Interviewer: How does an antibody grip a site where exposed hydrophobic side chains sit among charged, lysine-rich loops? The target is a single-stranded DNA-binding protein from Bacteroidales.

Target sequence: MKAMNNFTISGFVVNDAKVKNFEKASVARFGLSFRTTEKKGDQKVKKSSILDMETWIKKDDTATIDMLKKGTLIKVEGFFKADSYTKDGKEVHKTVFAVTKIEIIETKAPKVA

Starting Fv: VH: QVQLQESGPGLVKPSETLSLTCTVSGFSVDDYLLHWVRQAPGKGLEWLGVIYGDVGEHYNTPFTSRLTISVDTSKNQFSLKLSSVTAADTAVYYCARTERRYFSHWGQGTLVTVSS VL: EIVLTQSPDFQSVTPKEKVTITCRASQSVSTYLHWYQQKPDQSPKLLIKHASTLNSGIPSRFSGSGSGTDFTLTINSLEAEDAATYYCQQSYSSPLTFGQGTKLEIK

Folding the sequences together gives this model.
Amino acid sequence: MKAMNNFTISGFVVNDAKVKNFEKASVARFGLSFRTTEKKGDQKVKKSSILDMETWIKKDDTATIDMLKKGTLIKVEGFFKADSYTKDGKEVHKTVFAVTKIEIIETKAPKVA
Amino acid sequence: QVQLQESGPGLVKPSETLSLTCTVSGFSVDDYLLHWVRQAPGKGLEWLGVIYGDVGEHYNTPFTSRLTISVDTSKNQFSLKLSSVTAADTAVYYCARTERRYFSHWGQGTLVTVSS
Amino acid sequence: EIVLTQSPDFQSVTPKEKVTITCRASQSVSTYLHWYQQKPDQSPKLLIKHASTLNSGIPSRFSGSGSGTDFTLTINSLEAEDAATYYCQQSYSSPLTFGQGTKLEIK
Repeated sequence: MKAMNNFTISGFVVNDAKVKNFEKASVARFGLSFRTTEKKGDQKVKKSSILDMETWIKKDDTATIDMLKKGTLIKVEGFFKADSYTKDGKEVHKTVFAVTKIEIIETKAPKVA
Repeated sequence: QVQLQESGPGLVKPSETLSLTCTVSGFSVDDYLLHWVRQAPGKGLEWLGVIYGDVGEHYNTPFTSRLTISVDTSKNQFSLKLSSVTAADTAVYYCARTERRYFSHWGQGTLVTVSS
Repeated sequence: EIVLTQSPDFQSVTPKEKVTITCRASQSVSTYLHWYQQKPDQSPKLLIKHASTLNSGIPSRFSGSGSGTDFTLTINSLEAEDAATYYCQQSYSSPLTFGQGTKLEIK
């Protein structure tokens, strides 16, 4: 049995993705507003949260960048990474939400009668 | 037929909460991106926000502290609450549905006047 | 925020003439630009979607063109029933925004 490490989340993009270019690829970083439903006693409580996400893309992948405009409703799949680095002599721990698949959620196509 | 229809009080006092309901028919309120748009008398159209079922909502920036959009699936309705209203919130309020990013269907609109 | 500027603000037009209305976006909206007609005391009505696609049930005298920042709505033989206010609207990025409107009257 292989280890499981994946997430699937839907929500609204909260900011246009910021793109950083490297020699052979680019990384796009964006926030995703998503909702969870939590149970408190006999009631369901809806709660919205924002997660910072990143996705590695080919250079000049305009199709993916256009999916990551503020206000776009998307479904994302990915996995978690844990990074550590030193800043100003202190260790910083960071959880990275690495997106591997992005799908625009559009309204249903009109049904053919 | 696809239909959207706004309802709610036509007069609201300053500092109170404007509350409107959109009743939809011919489709499920959970299946489409649903919006509120307003038009002040003699002015253009202003987008307020959008909701998609239980997934979430997204508001125009000036309204994020005052606006709540919600869905009631059992009644096939979605609603608008705009708190702390002033005369500047006097407008015709429309509910509307988008398909592939354009507003395909609109309610008839309801005038809300904010007056002392 | 993407600002849409329409031209002209107002035009009085003789029936059967060709009418051209322009919409300029403050930044590229690709082809995510749509046109609506609004008559007094009515809700907006979709005319053109995605810059150039005529909506079902709209007369063929209406057409749209453009991409990026510059868009045009054309009415190619104006009819009396076309007296209305016309709005462009972008859906490229939030917030969704509308042009200020172009009012057409019949002479």

Designer: It covers target F12 and L73 with nonpolar side chains and meets target R35 and K46 with acidic ones. All structures and outcomes here are computed predictions, not measurements. Numbering is sequential along each chain, and binder residues are marked VH or VL.

Interviewer: Frankly, is VH V50->I bad news for binding?

Designer: Yes, predicted binding suffers. This CDR-H2 valine rests against target F12. Isoleucine may crowd that spot, but it cannot be placed reliably, so that is a guess. Valine stays.

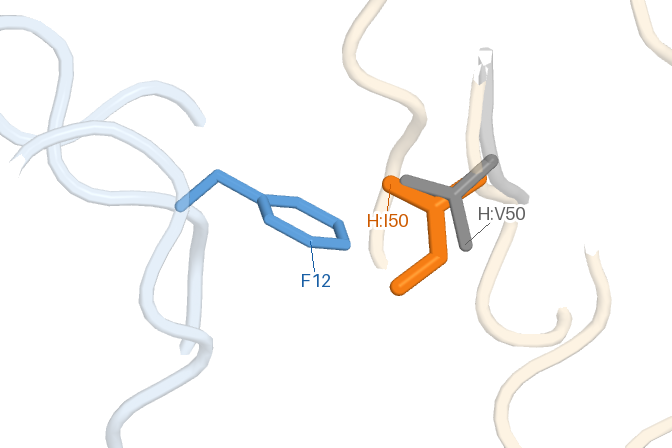
VH V50->I beside target F12, with the old side chain gray, the new one orange and the target blue. Throughout, dashed lines are the polar contacts of just the one model drawn; the discussion ignores those that don't recur across predictions.

Interviewer: If we introduce VH Y32->M, should the binder improve?

Designer: No, expect no meaningful change. Both side chains lie against target T107 and K108, suggesting that this CDR-H1 contact needs no aromatic ring. The swap is not kept.

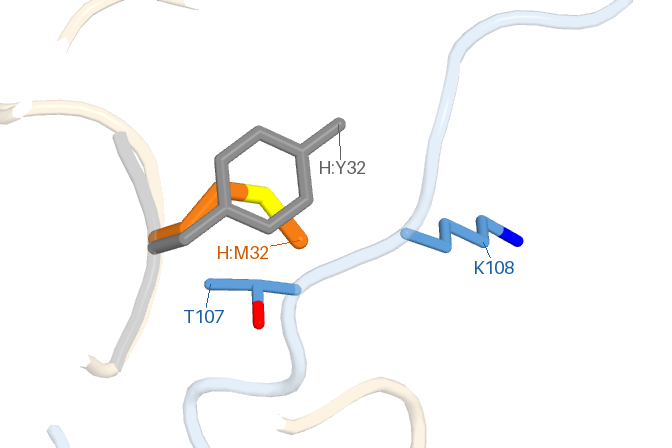
VH Y32->M with target T107 and K108.

Interviewer: Is complex formation favoured or disfavoured by VH H58->F?

Designer: Favoured, in the prediction. Either ring at this CDR-H2 position meets target F12, K70 and G71, and the less polar phenylalanine probably suits that aromatic neighbour better. Although VH T98 loses its backbone hydrogen bond to target T107, this becomes the running best.

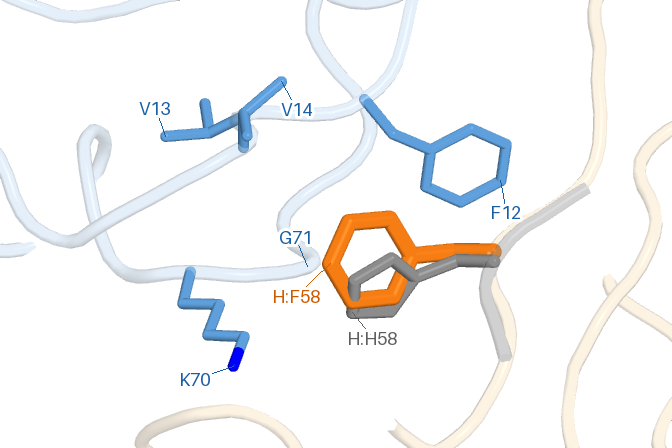
VH H58->F with target F12, K70 and G71.

Interviewer: True or false: with VH R101->D, the binder no longer binds as well as the running best.

Designer: True, it is predicted to bind far less well. The CDR-H3 arginine grazes target D66, T72, I104 and E106, while aspartate finds no lasting contact, plausibly because the two acids repel it. The salt bridge from VH D54 to target R35 also disappears. Arginine stays.

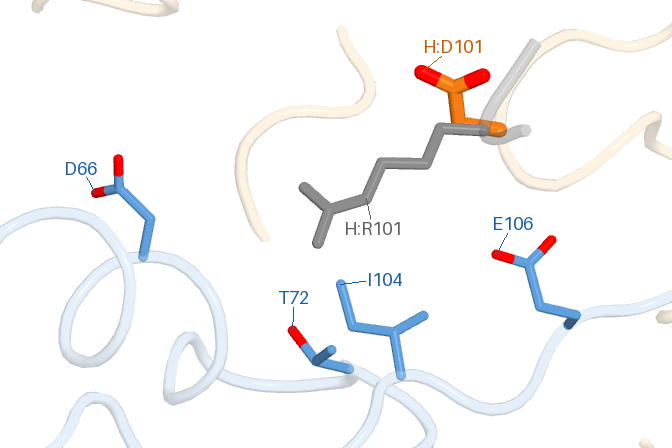
VH R101->D with target D66, T72, I104 and E106.

Interviewer: Is VH G56->L bad news?

Designer: Yes, modelled binding suffers badly, so glycine stays. It sits in CDR-H2, just brushing target F12 and R35. Leucine may lack room or strain the loop, but its pose is too uncertain to tell.

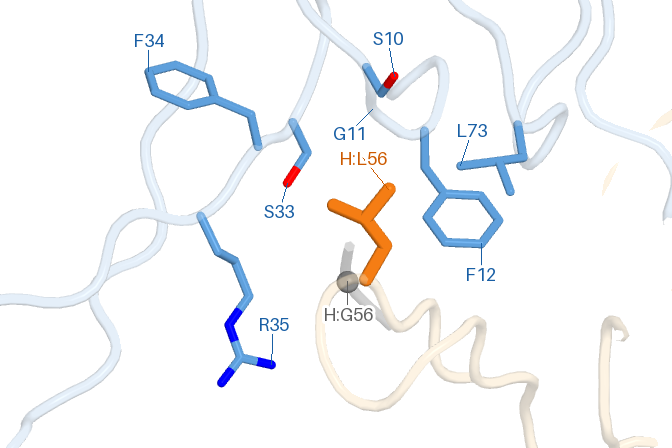
VH G56->L with nearby target residues, including F12, R35 and L73.

Interviewer: Should we expect improvement from VH Y32->T?

Designer: Yes, improvement is expected, and it joins the running best. Threonine keeps tyrosine's contact with target T107. Around it, VH L33 gains a backbone hydrogen bond to target T107, VH R97 bonds to the target K108 backbone, and VH V2 reaches target P110. Packing is lost between VH D31 and target K108, and between VH L33 and target F12. The smaller side chain seems to let the target loop settle against the binder.

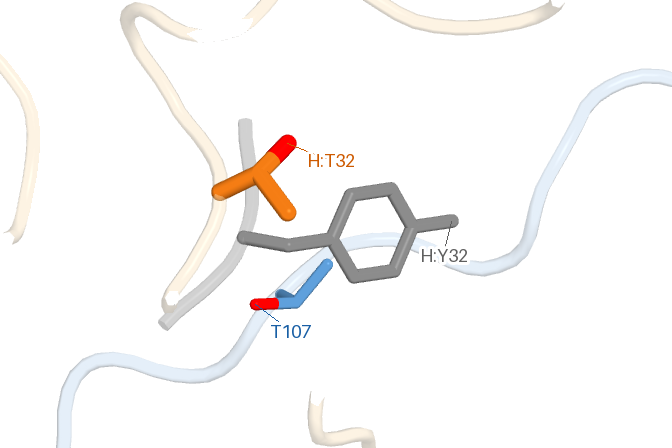
VH Y32->T with target T107.

Interviewer: Do VH T32->Y, VH R101->G and VL L96->N together favour or disfavour the complex?

Designer: They strongly disfavour it in the prediction, and none is kept. Tyrosine loses threonine's hold on target T107, glycine loses arginine's light contacts, and VL position 96, in CDR-L3, has no stable contact either way. The interactions that arrived with threonine vanish too. This trial cannot divide the blame.

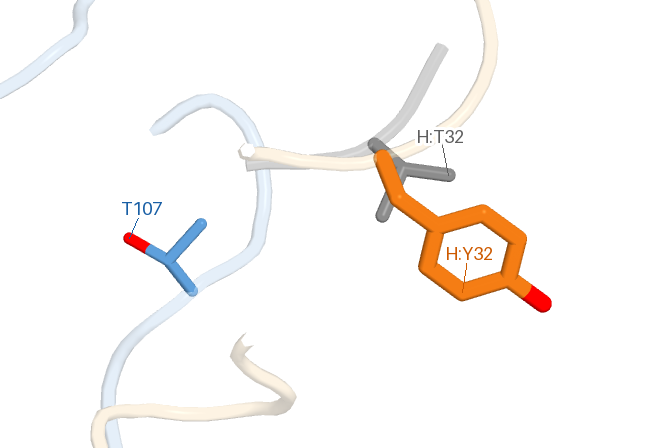
VH T32->Y with target T107.

Interviewer: True or false: with VH T32->Y, VH E99->Q and VH R101->K, binding falls short of the running best.

Designer: True, computed binding is weaker, so the set is dropped. Tyrosine still touches target T107, but the contacts gained with threonine go again. In CDR-H3, glutamine gives up glutamate's faint contact with target T107 through P110, and lysine only skims target T72 and E106. No swap is isolated here.

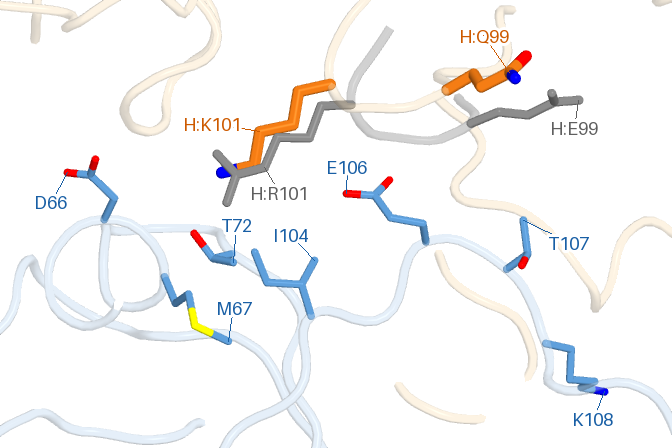
VH R101->K and VH E99->Q with target residues including T72, E106 and T107.

Interviewer: Plainly, is VH T32->F bad news?

Designer: Yes, predicted binding drops. Phenylalanine touches target K108 as well as T107, yet the VH L33 and VH R97 hydrogen bonds and the VH V2 contact are lost. With only one swap involved, this supports the idea that bulk here costs neighbouring interactions. Threonine stays.

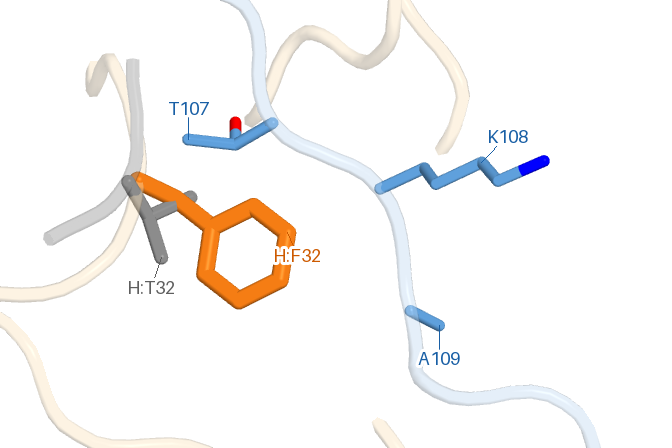
VH T32->F with target T107, K108 and A109.

Interviewer: If we introduce VL S94->Q, should binding improve?

Designer: No, expect a decline. This CDR-L3 serine nestles against target K70, and their backbones share a hydrogen bond. Glutamine keeps that bond and adds one to the target G71 backbone, but its packing moves there too. A small residue may fit better, and serine stays.

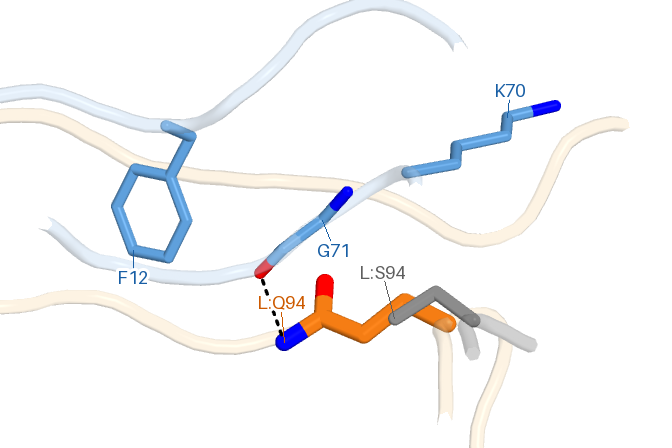
VL S94->Q with target F12, K70 and G71.

Interviewer: Is the complex favoured or disfavoured by VL S93->T?

Designer: Neither, as modelled. Serine lightly touches target D16, K69 and K70, whereas threonine hydrogen-bonds to that aspartate. The contacts don't explain why this brings no benefit. The running best is unchanged.

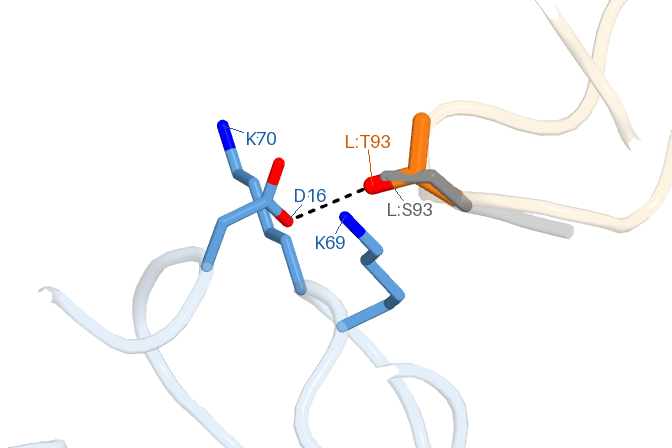
VL S93->T with target D16, K69 and K70.

Interviewer: True or false: VH R100->K weakens binding.

Designer: False, it is predicted to bind about as well. Both CDR-H3 side chains offer a positive charge near target E106, with lysine also grazing target T107, which may make them interchangeable. Arginine stays.

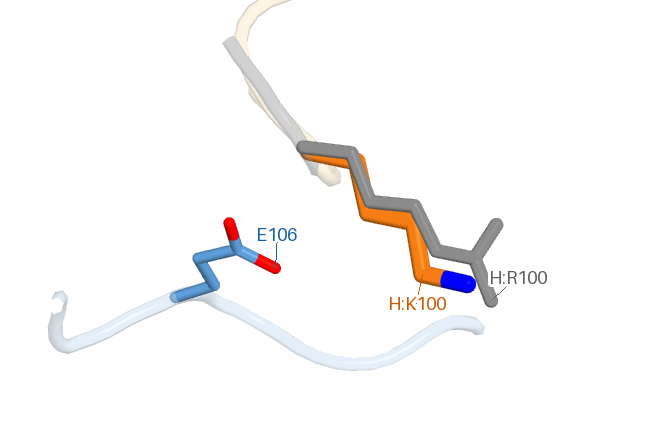
VH R100->K with target E106.

Interviewer: Are VH E99->Q, VH R101->K and VL S94->A together bad news?

Designer: No, good news: predicted binding rises, and all three are carried forward. Lysine hydrogen-bonds to target T72, which arginine only brushes. Glutamine remains peripheral, and alanine preserves serine's backbone bond and packing with target K70. Backbone hydrogen bonds also appear from VH D31 to target K108 and from VH R100 to target E106. The credit belongs to the combination.

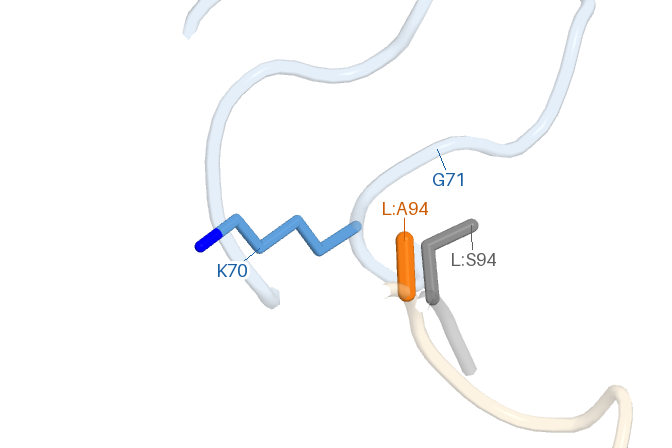
VL S94->A with target K70 and G71.

Interviewer: Should we expect VH D31->N to improve the binder?

Designer: No, expect little change. Both CDR-H1 residues lie against target K108 and bond to it backbone to backbone, so the negative charge appears dispensable. Aspartate stays.

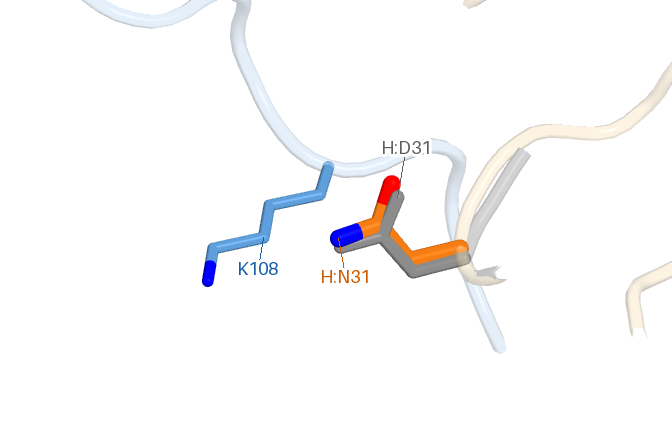
VH D31->N with target K108.

Interviewer: Is complex formation favoured or disfavoured by VH K101->Y?

Designer: Heavily disfavoured in the prediction, so lysine stays. Tyrosine trades the bond to target T72 for one to the target L73 backbone, and leans on target I104. VH R100 gains a salt bridge to target E106, but its backbone bond and that of VH D31 break. This acid-flanked spot probably prefers a flexible, positive side chain.

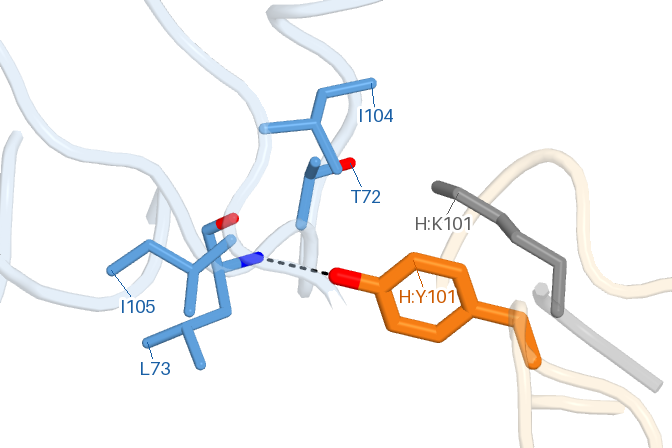
VH K101->Y with target T72, L73, I104 and I105.

Interviewer: Which design is best overall?

Designer: The one carrying VH Y32->T, VH H58->F, VH E99->Q, VH R101->K and VL S94->A. It is predicted to bind far better than the start, with a confidently modelled interface.

Its sequence: VH: QVQLQESGPGLVKPSETLSLTCTVSGFSVDDTLLHWVRQAPGKGLEWLGVIYGDVGEFYNTPFTSRLTISVDTSKNQFSLKLSSVTAADTAVYYCARTQRKYFSHWGQGTLVTVSS VL: EIVLTQSPDFQSVTPKEKVTITCRASQSVSTYLHWYQQKPDQSPKLLIKHASTLNSGIPSRFSGSGSGTDFTLTINSLEAEDAATYYCQQSYSAPLTFGQGTKLEIK

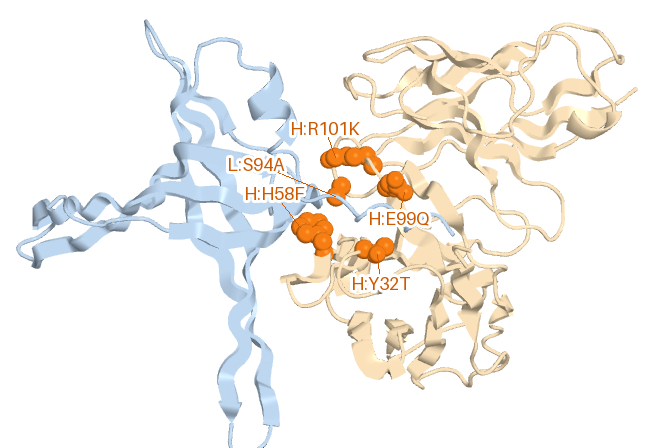
The whole final complex, with the target pale blue, the binder pale orange and side chains that differ from the start as orange spheres.

Interviewer: So what does this target want from a binder?

Designer: The predictions favour a hydrophobic centre over target F12 and L73, built from VH L33, V50, Y52 and F58. At its edge, acidic VH D54 and E57 pair with target K46 and R35.

They also favour backbone hydrogen bonds along the target's loops, apparently helped by small side chains: threonine at VH 32 beside target T107, and alanine or serine at VL 94 beside target K70. VH 101 fares best with lysine or arginine.

They argue against aromatic rings at VH 32, extra bulk at VH 50, VH 56 or VL 94, and aspartate or tyrosine at VH 101. A side chain that adds a contact of its own can still lower predicted binding when its neighbours lose theirs.